Tuning a minibinder against bacterial Endonuclease V

The surface covered by this binder lay mainly on two helices of Endonuclease V, a bacterial DNA repair enzyme, and on the loops that follow them. It offered exposed leucines and alanines, bordered by charged side chains. Every structure and effect described here is a prediction from a structural model, plausible but never checked by experiment.

The target sequence was: MILAVDVQYDADCGYAAGLLFERWDALTPAATICKKQAGVGEYVPGEFYKRELPCILALLGELDQLPEVVVIDGFVFLDGHSHAGLGKHLYDALDGKAKVIGVAKTSYAGIGDNYKLLRGDSIKPLFITCIGLELAEAKEHIAAMHGPHRMPVLLKTVDRICREQALAGAAGIAQDLPQS

The starting binder, 67 residues in three helices, was: QNFFFNFFKKRLSPKQFEDFQKEYMEMEEKYKKKVEEAGGETKEIFKEYMRELTDLFRKYVRAAFSQ

A model of the two together, with the target as the first chain:
């Protein structure tokens, strides 16, 4: 099982979404999971508000088993090999029991060209980092994912679901106000 | 807040799960206070938080897989 995750924030809440799928080229997920985590965005607006690791761990906690691979929106290593990013922290928090692939849309300073992946007609690369598997293998996996554009369809889908959960949470707060 | 509830609850002893919840809440409160008291630069506090959170989860993931 592969789990693609994303996190969105609204006020002091983190909204995590995950898509489970069995094959890298899957058209649709086998399952969708969502988890809300309160209190994640209240410490440092603009700088500390992205406490993604607790949100991803809470989402993983909904599963009966850890996935073989977790795909995150971001970096395992910010420079590709040594400067720990979100994905390295996730891998360590799980004691290496799940492989991690980071897929980023924008470069981080110091990342080399070997971490770039072109998909579809796009001249803008994705940046692929990983731990627990070889970089060439991780790049092959992300390249094989379904979709004609830079972003795989399932990664766009998890991002959309995540944003919808955050919006539904805000709407749910508004709908908790009197409707009678 | 029962953080990481289903996975840990199913695999840890009741005592281990209680200890996890207590340690997690104490860590979260500790870092909330550090951020409030800093009044400014929080980059080093965030680094410390990430390391402590990682170590806490690794401890209990190891326990969960040890059965």
């Amino acid at each position: 099982m592969i789990l693609a995750v994303d996190v969105q924030y609204d006020a002091d809440c983190g909204y995590a979404a995950g898509l489970l799928f069995e094959r890298w080229d899957a058209l649709t997920p086998a399952a969708t999971i969502c988890k809300k985590q309160a209190g994640v965005g209240e410490y440092v607006p603009g700088e500390f508000y992205k406490r993604e690791l607790p949100c991803i761990l809470a989402l993983l906690g909904e599963l009966d088993q850890l996935p073989e691979v977790v795909v995150i929106d971001g970096f395992v290593f910010l420079d590709g090999h040594s400067h720990a990013g979100l994905g390295k922290h996730l891998y360590d928090a799980l004691d290496g029991k799940a492989k991690v692939i980071g897929v980023a849309k924008t470069s981080y300073a110091g990342i080399g060209d070997n971490y770039k992946l072109l998909r579809g007609d796009s001249i803008k690369p994705l940046f692929i980092t990983c731990i627990g598997l070889e970089l060439a293998e991780a790049k092959e996996h992300i390249a094989a994912m379904h979709g004609p554009h830079r972003m795989p369809v399932l990664l766009k889908t998890v991002d959309r679901i995540c944003r919808e959960q955050a919006l539904a949470g805000a709407a749910g707060i508004a709908q908790d106000l009197p409707q009678s | 807040q029962n953080f990481f509830f289903n996975f840990f609850k199913k695999r840890l002893s009741p005592k281990q799960f209680e200890d996890f919840q207590k340690e997690y809440m104490e860590m979260e409160e500790k870092y909330k206070k550090k951020v409030e008291e800093a009044g400014g630069e929080t980059k080093e506090i965030f680094k410390e938080y990430m390391r402590e959170l990682t170590d806490l989860f690794r401890k209990y993931v190891r326990a969960a897989f040890s059965q």

Each candidate added mutations to the best design so far, called the parent sequence, and was compared with it. All mutations were in the binder.

The first candidate carried T54I. Thr54, in the binder's third helix, rested against the target's Asp92 and Ala93. With T54I, predicted binding improved, and this became the parent sequence. Ile54 kept both contacts and also reached the target's Leu53 and His89, while the binder shifted and traded some contacts elsewhere. A larger, nonpolar side chain probably filled this partly hydrophobic patch better than threonine.

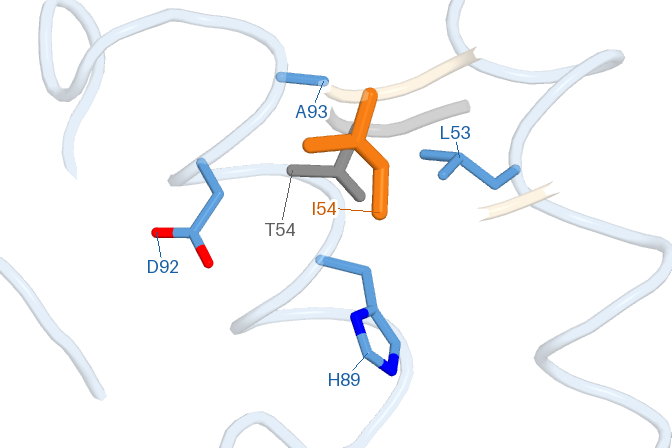
T54I beside the target's Leu53, His89, Asp92 and Ala93, with the old side chain gray, the new one orange and target residues blue. The close-ups each come from a single predicted structure, whose polar contacts are dashed; some don't hold up in repeat predictions, and the text doesn't count them.

Next came K43P/F57L/A63L, all in the third helix. Lys43 grazed the target's Glu47, Phe57 lay against its Leu57 and Ala93, and Ala63 had no steady partner. These mutations severely compromised predicted affinity. The new leucine at 57 kept the same partners, but the binder's Leu53 lost its packing nearby. The smaller side chain may have loosened the hydrophobic center, although no single mutation could be blamed.

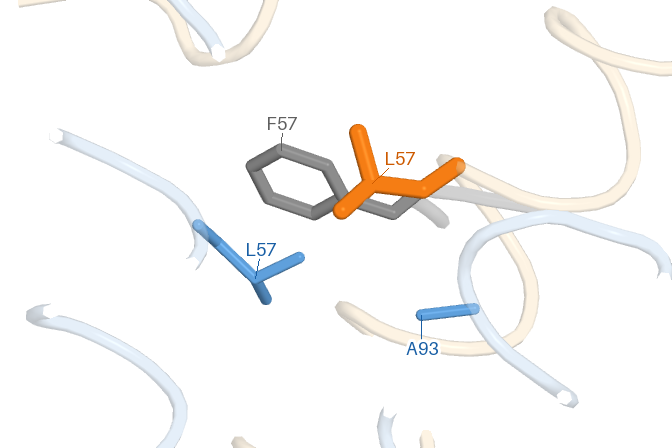
F57L with the target's Leu57 and Ala93.

F4L/R62F changed Phe4, in the N-terminal loop and without a steady contact, and Arg62, which formed a third-helix salt bridge with the target's Asp95. With both in place, modelled binding was far weaker than for the parent sequence. The model found no reliable binding position. Phenylalanine cannot pair with a carboxylate, so the missing charge was a plausible cause.

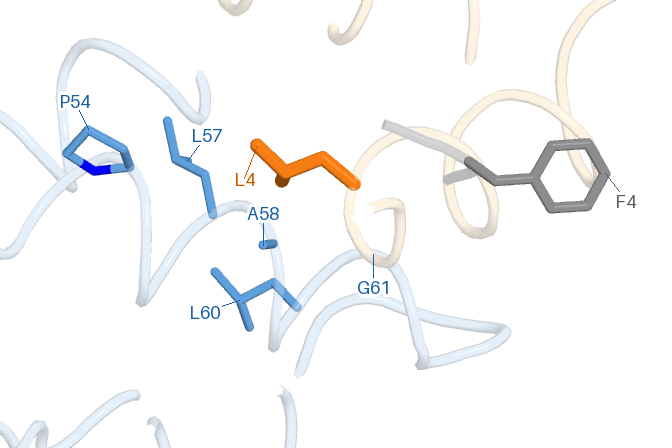
F4L overlaid on the parent's pose, with the target's Pro54, Leu57, Ala58, Leu60 and Gly61.

R58K/V61I altered two more third-helix residues. Arg58 lay against the target's Asp95 and made a backbone hydrogen bond with Ala93, while Val61 touched the target's Leu94, Asp95 and Lys97. With these mutations introduced, computed affinity held steady, so the parent stayed. Lys58 kept the arginine's contacts and added Asp92, whereas Ile61 lost Lys97. Both swaps apparently preserved enough of the original chemistry.

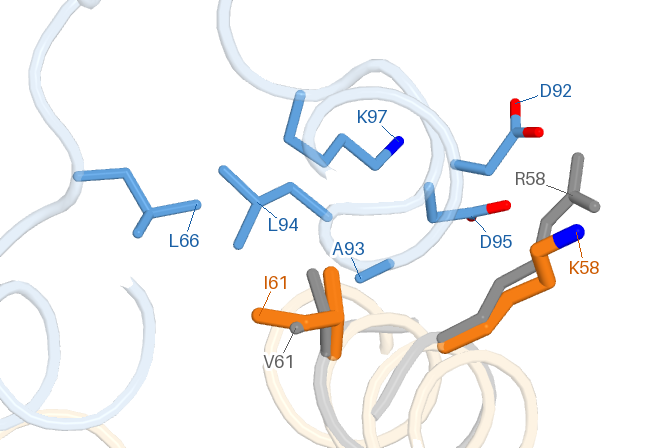
R58K/V61I among the target's Leu66, Asp92, Ala93, Leu94, Asp95 and Lys97.

K10R replaced a first-helix lysine that formed a salt bridge with the target's Asp64. The variant was predicted to bind about as well and was not kept. Arg10 still touched Asp64 but without the salt bridge, suggesting that this pairing contributed little.

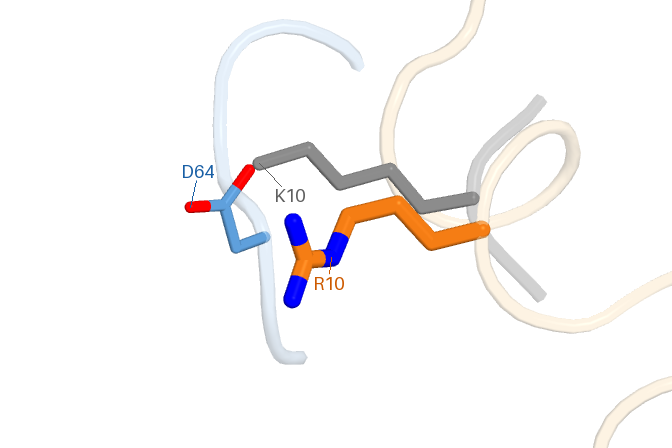
K10R next to the target's Asp64.

In F7T/R62Y/F65Y, the first-helix Phe7 had packed against the target's Asp64, Gln65 and Leu66. Arg62 had paired with Asp95, and Phe65, near the binder's C-terminus, had covered the target's Leu66 and Lys97. With these mutations, predicted binding weakened sharply, and the binder could not be placed with confidence. Both rings around Leu66 had given way to more polar groups, and a charge pair was gone; any of these could have mattered.

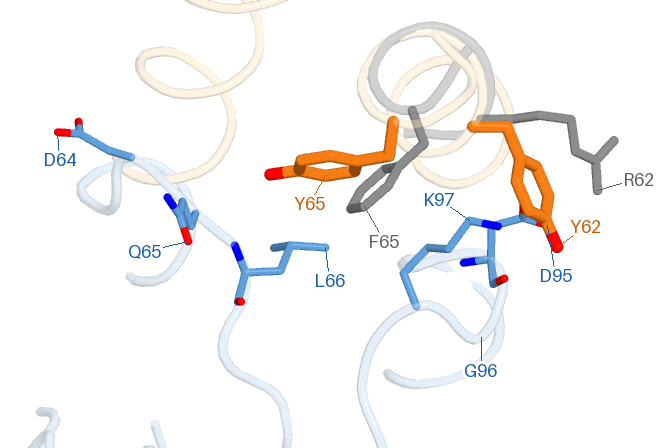
R62Y and F65Y overlaid on the parent's pose, with the target's Asp64, Gln65, Leu66, Asp95, Gly96 and Lys97.

F4Y/N6Y changed the unengaged Phe4 and also Asn6, whose backbone hydrogen-bonded to that of the target's Gly61. The mutations spared predicted affinity but were not adopted. Tyr6 kept that bond and leaned on the target's Glu62, while Tyr4 only brushed Lys35. A backbone bond needs no particular side chain, which may explain the tolerance.

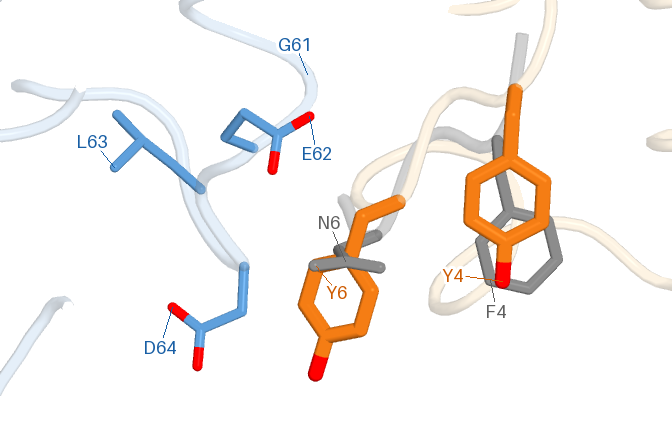
F4Y/N6Y near the target's Gly61, Glu62, Leu63 and Asp64.

L53Y replaced a third-helix leucine that sat on the target's Pro54 and Leu57. With L53Y in place, modelled binding was weaker than for the parent sequence. Tyrosine touched the same residues, but the binder's Met50 lost Pro54 and its Glu41 lost a salt bridge to the target's Arg51. The bulkier ring probably fitted poorly and disturbed its neighbors.

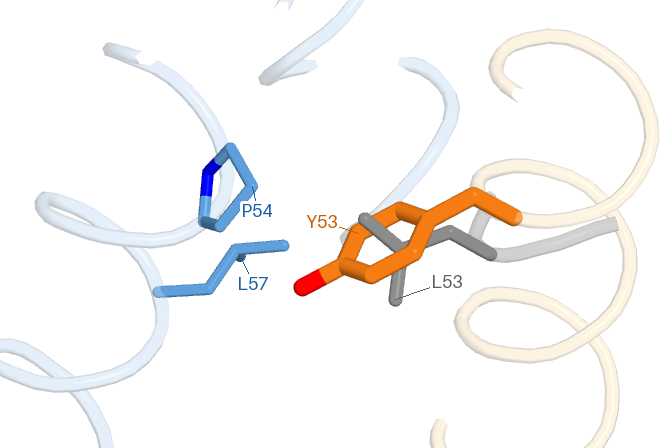
L53Y against the target's Pro54 and Leu57.

F5H/F57W/R62A involved Phe5, a loop residue lying on the target's Gly61, along with Phe57 on Leu57 and Ala93, and Arg62 opposite Asp95. With the three introduced, computed affinity fell steeply, leaving no dependable pose. Tryptophan may have crowded the center, but the polar histidine and the lost charge were also possible causes.

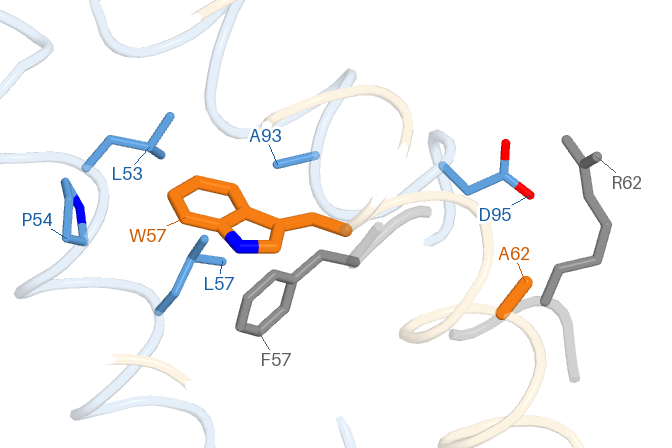
F57W and R62A with the target's Leu53, Pro54, Leu57, Ala93 and Asp95.

R58Q removed the charge from the arginine that met the target's Ala93 and Asp95. The variant was expected to bind about as well, and the parent was retained. Gln58 preserved both contacts and hydrogen-bonded to the backbone of the target's Asp92, so a neutral polar side chain seemed sufficient.

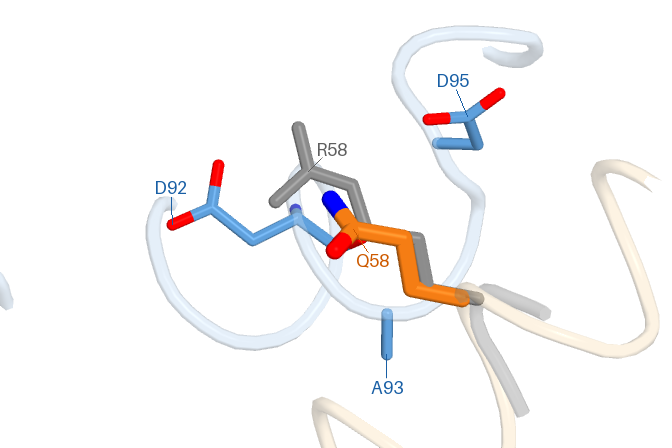
R58Q beside the target's Asp92, Ala93 and Asp95.

N6H/F57L/F65H changed Asn6, bonded to the target's Gly61, and the two phenylalanines covering its Leu57 and Ala93 and its Leu66 and Lys97. With these mutations, predicted binding weakened greatly, and no convincing complex emerged. Since position 6 had accepted tyrosine, the reduced hydrophobic surface at 57 and 65 was the likelier explanation.

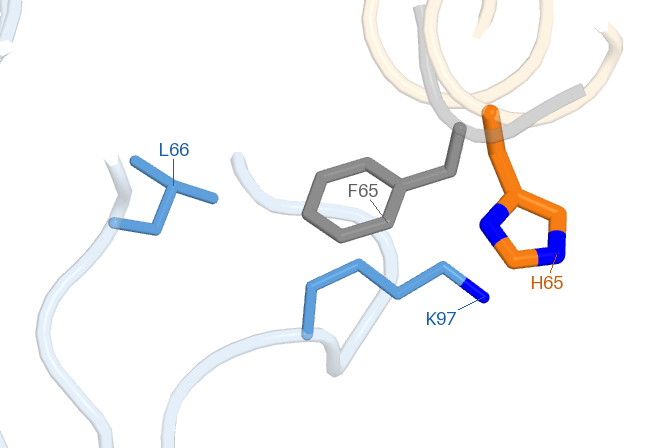
F65H overlaid on the parent's pose, with the target's Leu66 and Lys97.

F46Q/L53E/R62D spanned the third helix, where Phe46 packed against the target's Lys50 and Arg51, Leu53 against Pro54 and Leu57, and Arg62 against Asp95. The mutations heavily compromised computed affinity, and the binder's placement became uncertain. In the parent's arrangement, Glu53 would bury a charge on a nonpolar surface and Asp62 would face a like charge, both probably unfavorable.

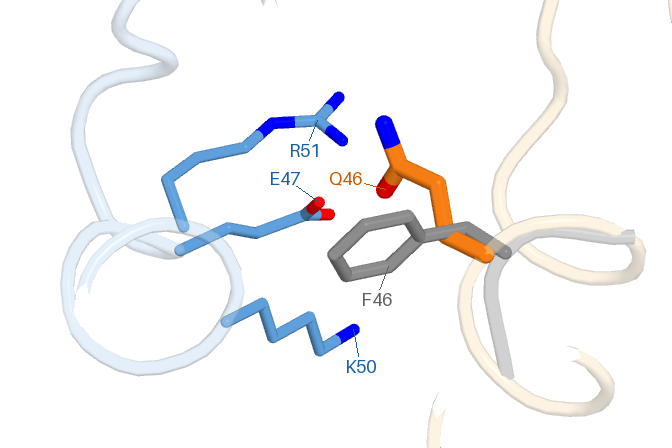
F46Q overlaid on the parent's pose, with the target's Glu47, Lys50 and Arg51.

F4N/K43P changed Phe4, which lacked a steady partner, and Lys43, which only skimmed the target's Glu47. With both in place, predicted binding was stronger than for the parent sequence, and the candidate replaced it. Asn4 barely reached the target's Gly61 and Pro43 made no lasting contact, so neither directly explained the gain. Elsewhere, the binder's Tyr31 gained a hydrogen bond to the target's Arg51, and the Leu53 residues of the two chains met. Proline may have steadied the start of the third helix, and its success here pointed to F57L or A63L in the earlier loss.

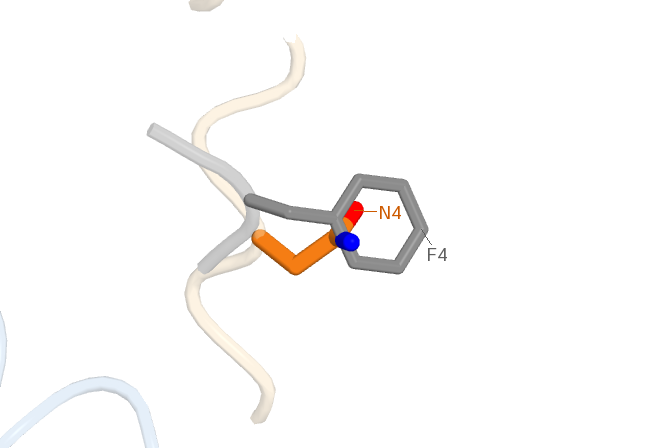
F4N, with no target residue close enough to be drawn.

F3P/F8L/R62K altered Phe3, a loop residue just touching the target's Ala58, Phe8, a first-helix residue with no steady contact, and Arg62, the partner of Asp95. With these introduced, computed affinity rose, giving a new parent sequence. Lys62 maintained the salt bridge, while Pro3 and Leu8 stayed clear of the target. The binder's Phe7 gained packing against the target's Leu60, Gly61 and Leu94. Removing nearby rings may have let it settle, though the three effects could not be separated.

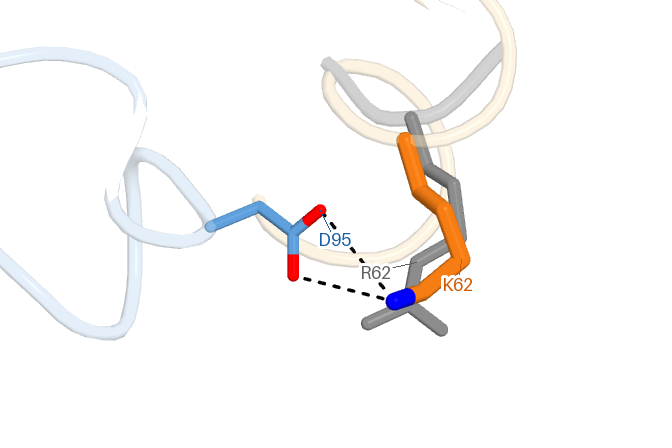
R62K facing the target's Asp95.

In Y24F/F46R/I54A, the second-helix Tyr24 had grazed the target's Gln37, Phe46 had rested on Lys50, and Ile54 had spanned Leu53, His89, Asp92 and Ala93. The variant was predicted to bind far worse. Ala54 reached only Ala93, Arg46 held no steady contact, Phe24 merely brushed the target's Tyr43, and the binder shifted. Lost packing at 54 fitted the earlier preference for isoleucine, but placing arginine near the positive Lys50 may also have hurt.

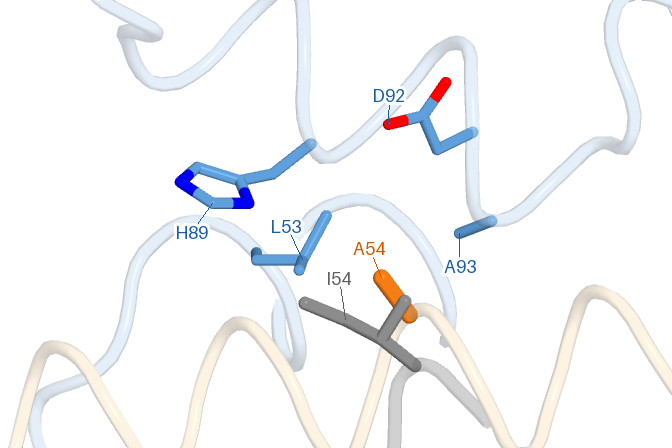
I54A with the target's Leu53, His89, Asp92 and Ala93.

R58Q was then tried on the updated parent, where Arg58 formed a salt bridge and a hydrogen bond with the target's Asp92 and also contacted Ala93 and Asp95. With R58Q, predicted binding held steady, and arginine stayed. Gln58 gave up the salt bridge but kept the hydrogen bonds, again suggesting that the charge was dispensable.

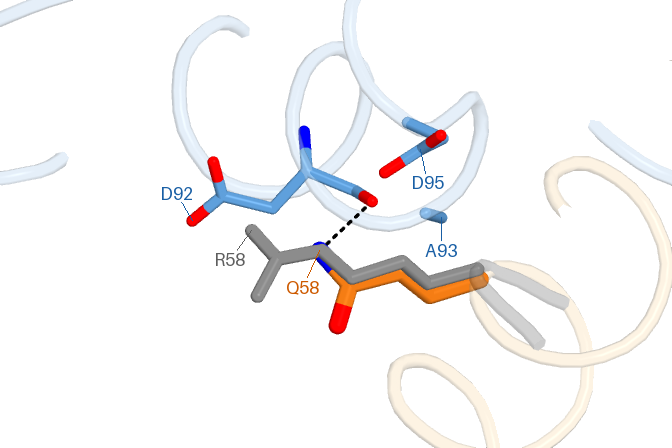
R58Q near the target's Asp92, Ala93 and Asp95.

The best design combined F3P/F4N/F8L/K43P/T54I/R62K. It had a confidently modelled interface and was predicted to bind far better than the start.

Its sequence was: QNPNFNFLKKRLSPKQFEDFQKEYMEMEEKYKKKVEEAGGETPEIFKEYMRELIDLFRKYVKAAFSQ

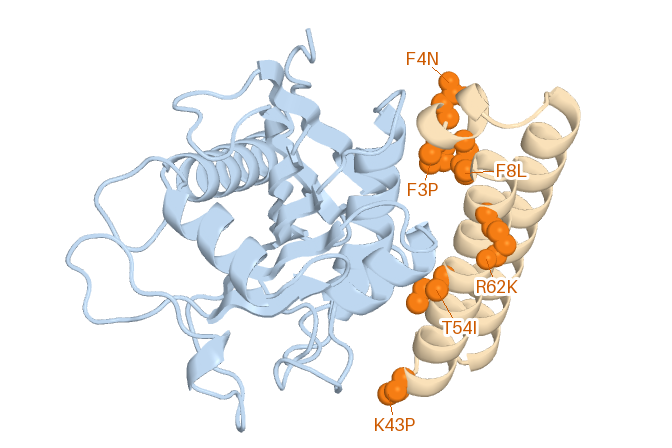
The final complex, with the target pale blue, the binder pale orange and side chains that differ from the start as orange spheres.

The predictions favored a hydrophobic face on the binder's third helix. Isoleucine beat threonine at 54, beside the target's Leu53, His89 and Ala93, and leucine beat tyrosine at 53, over Pro54 and Leu57. Phe57 completed this center, Phe46 covered the target's Lys50, and Phe7 and Phe65 flanked its Leu66. Every candidate replacing one of these four rings fared badly, though always with other mutations present.

At the rim, the model favored lysine or arginine at binder position 62, opposite the target's Asp95, with the same caveat. Position 58 accepted arginine, lysine or glutamine, and the phenylalanines at 3, 4 and 8 were expendable. On these predictions, the changes to avoid were shrinking, overfilling or charging the hydrophobic center, and removing the positive charge facing Asp95.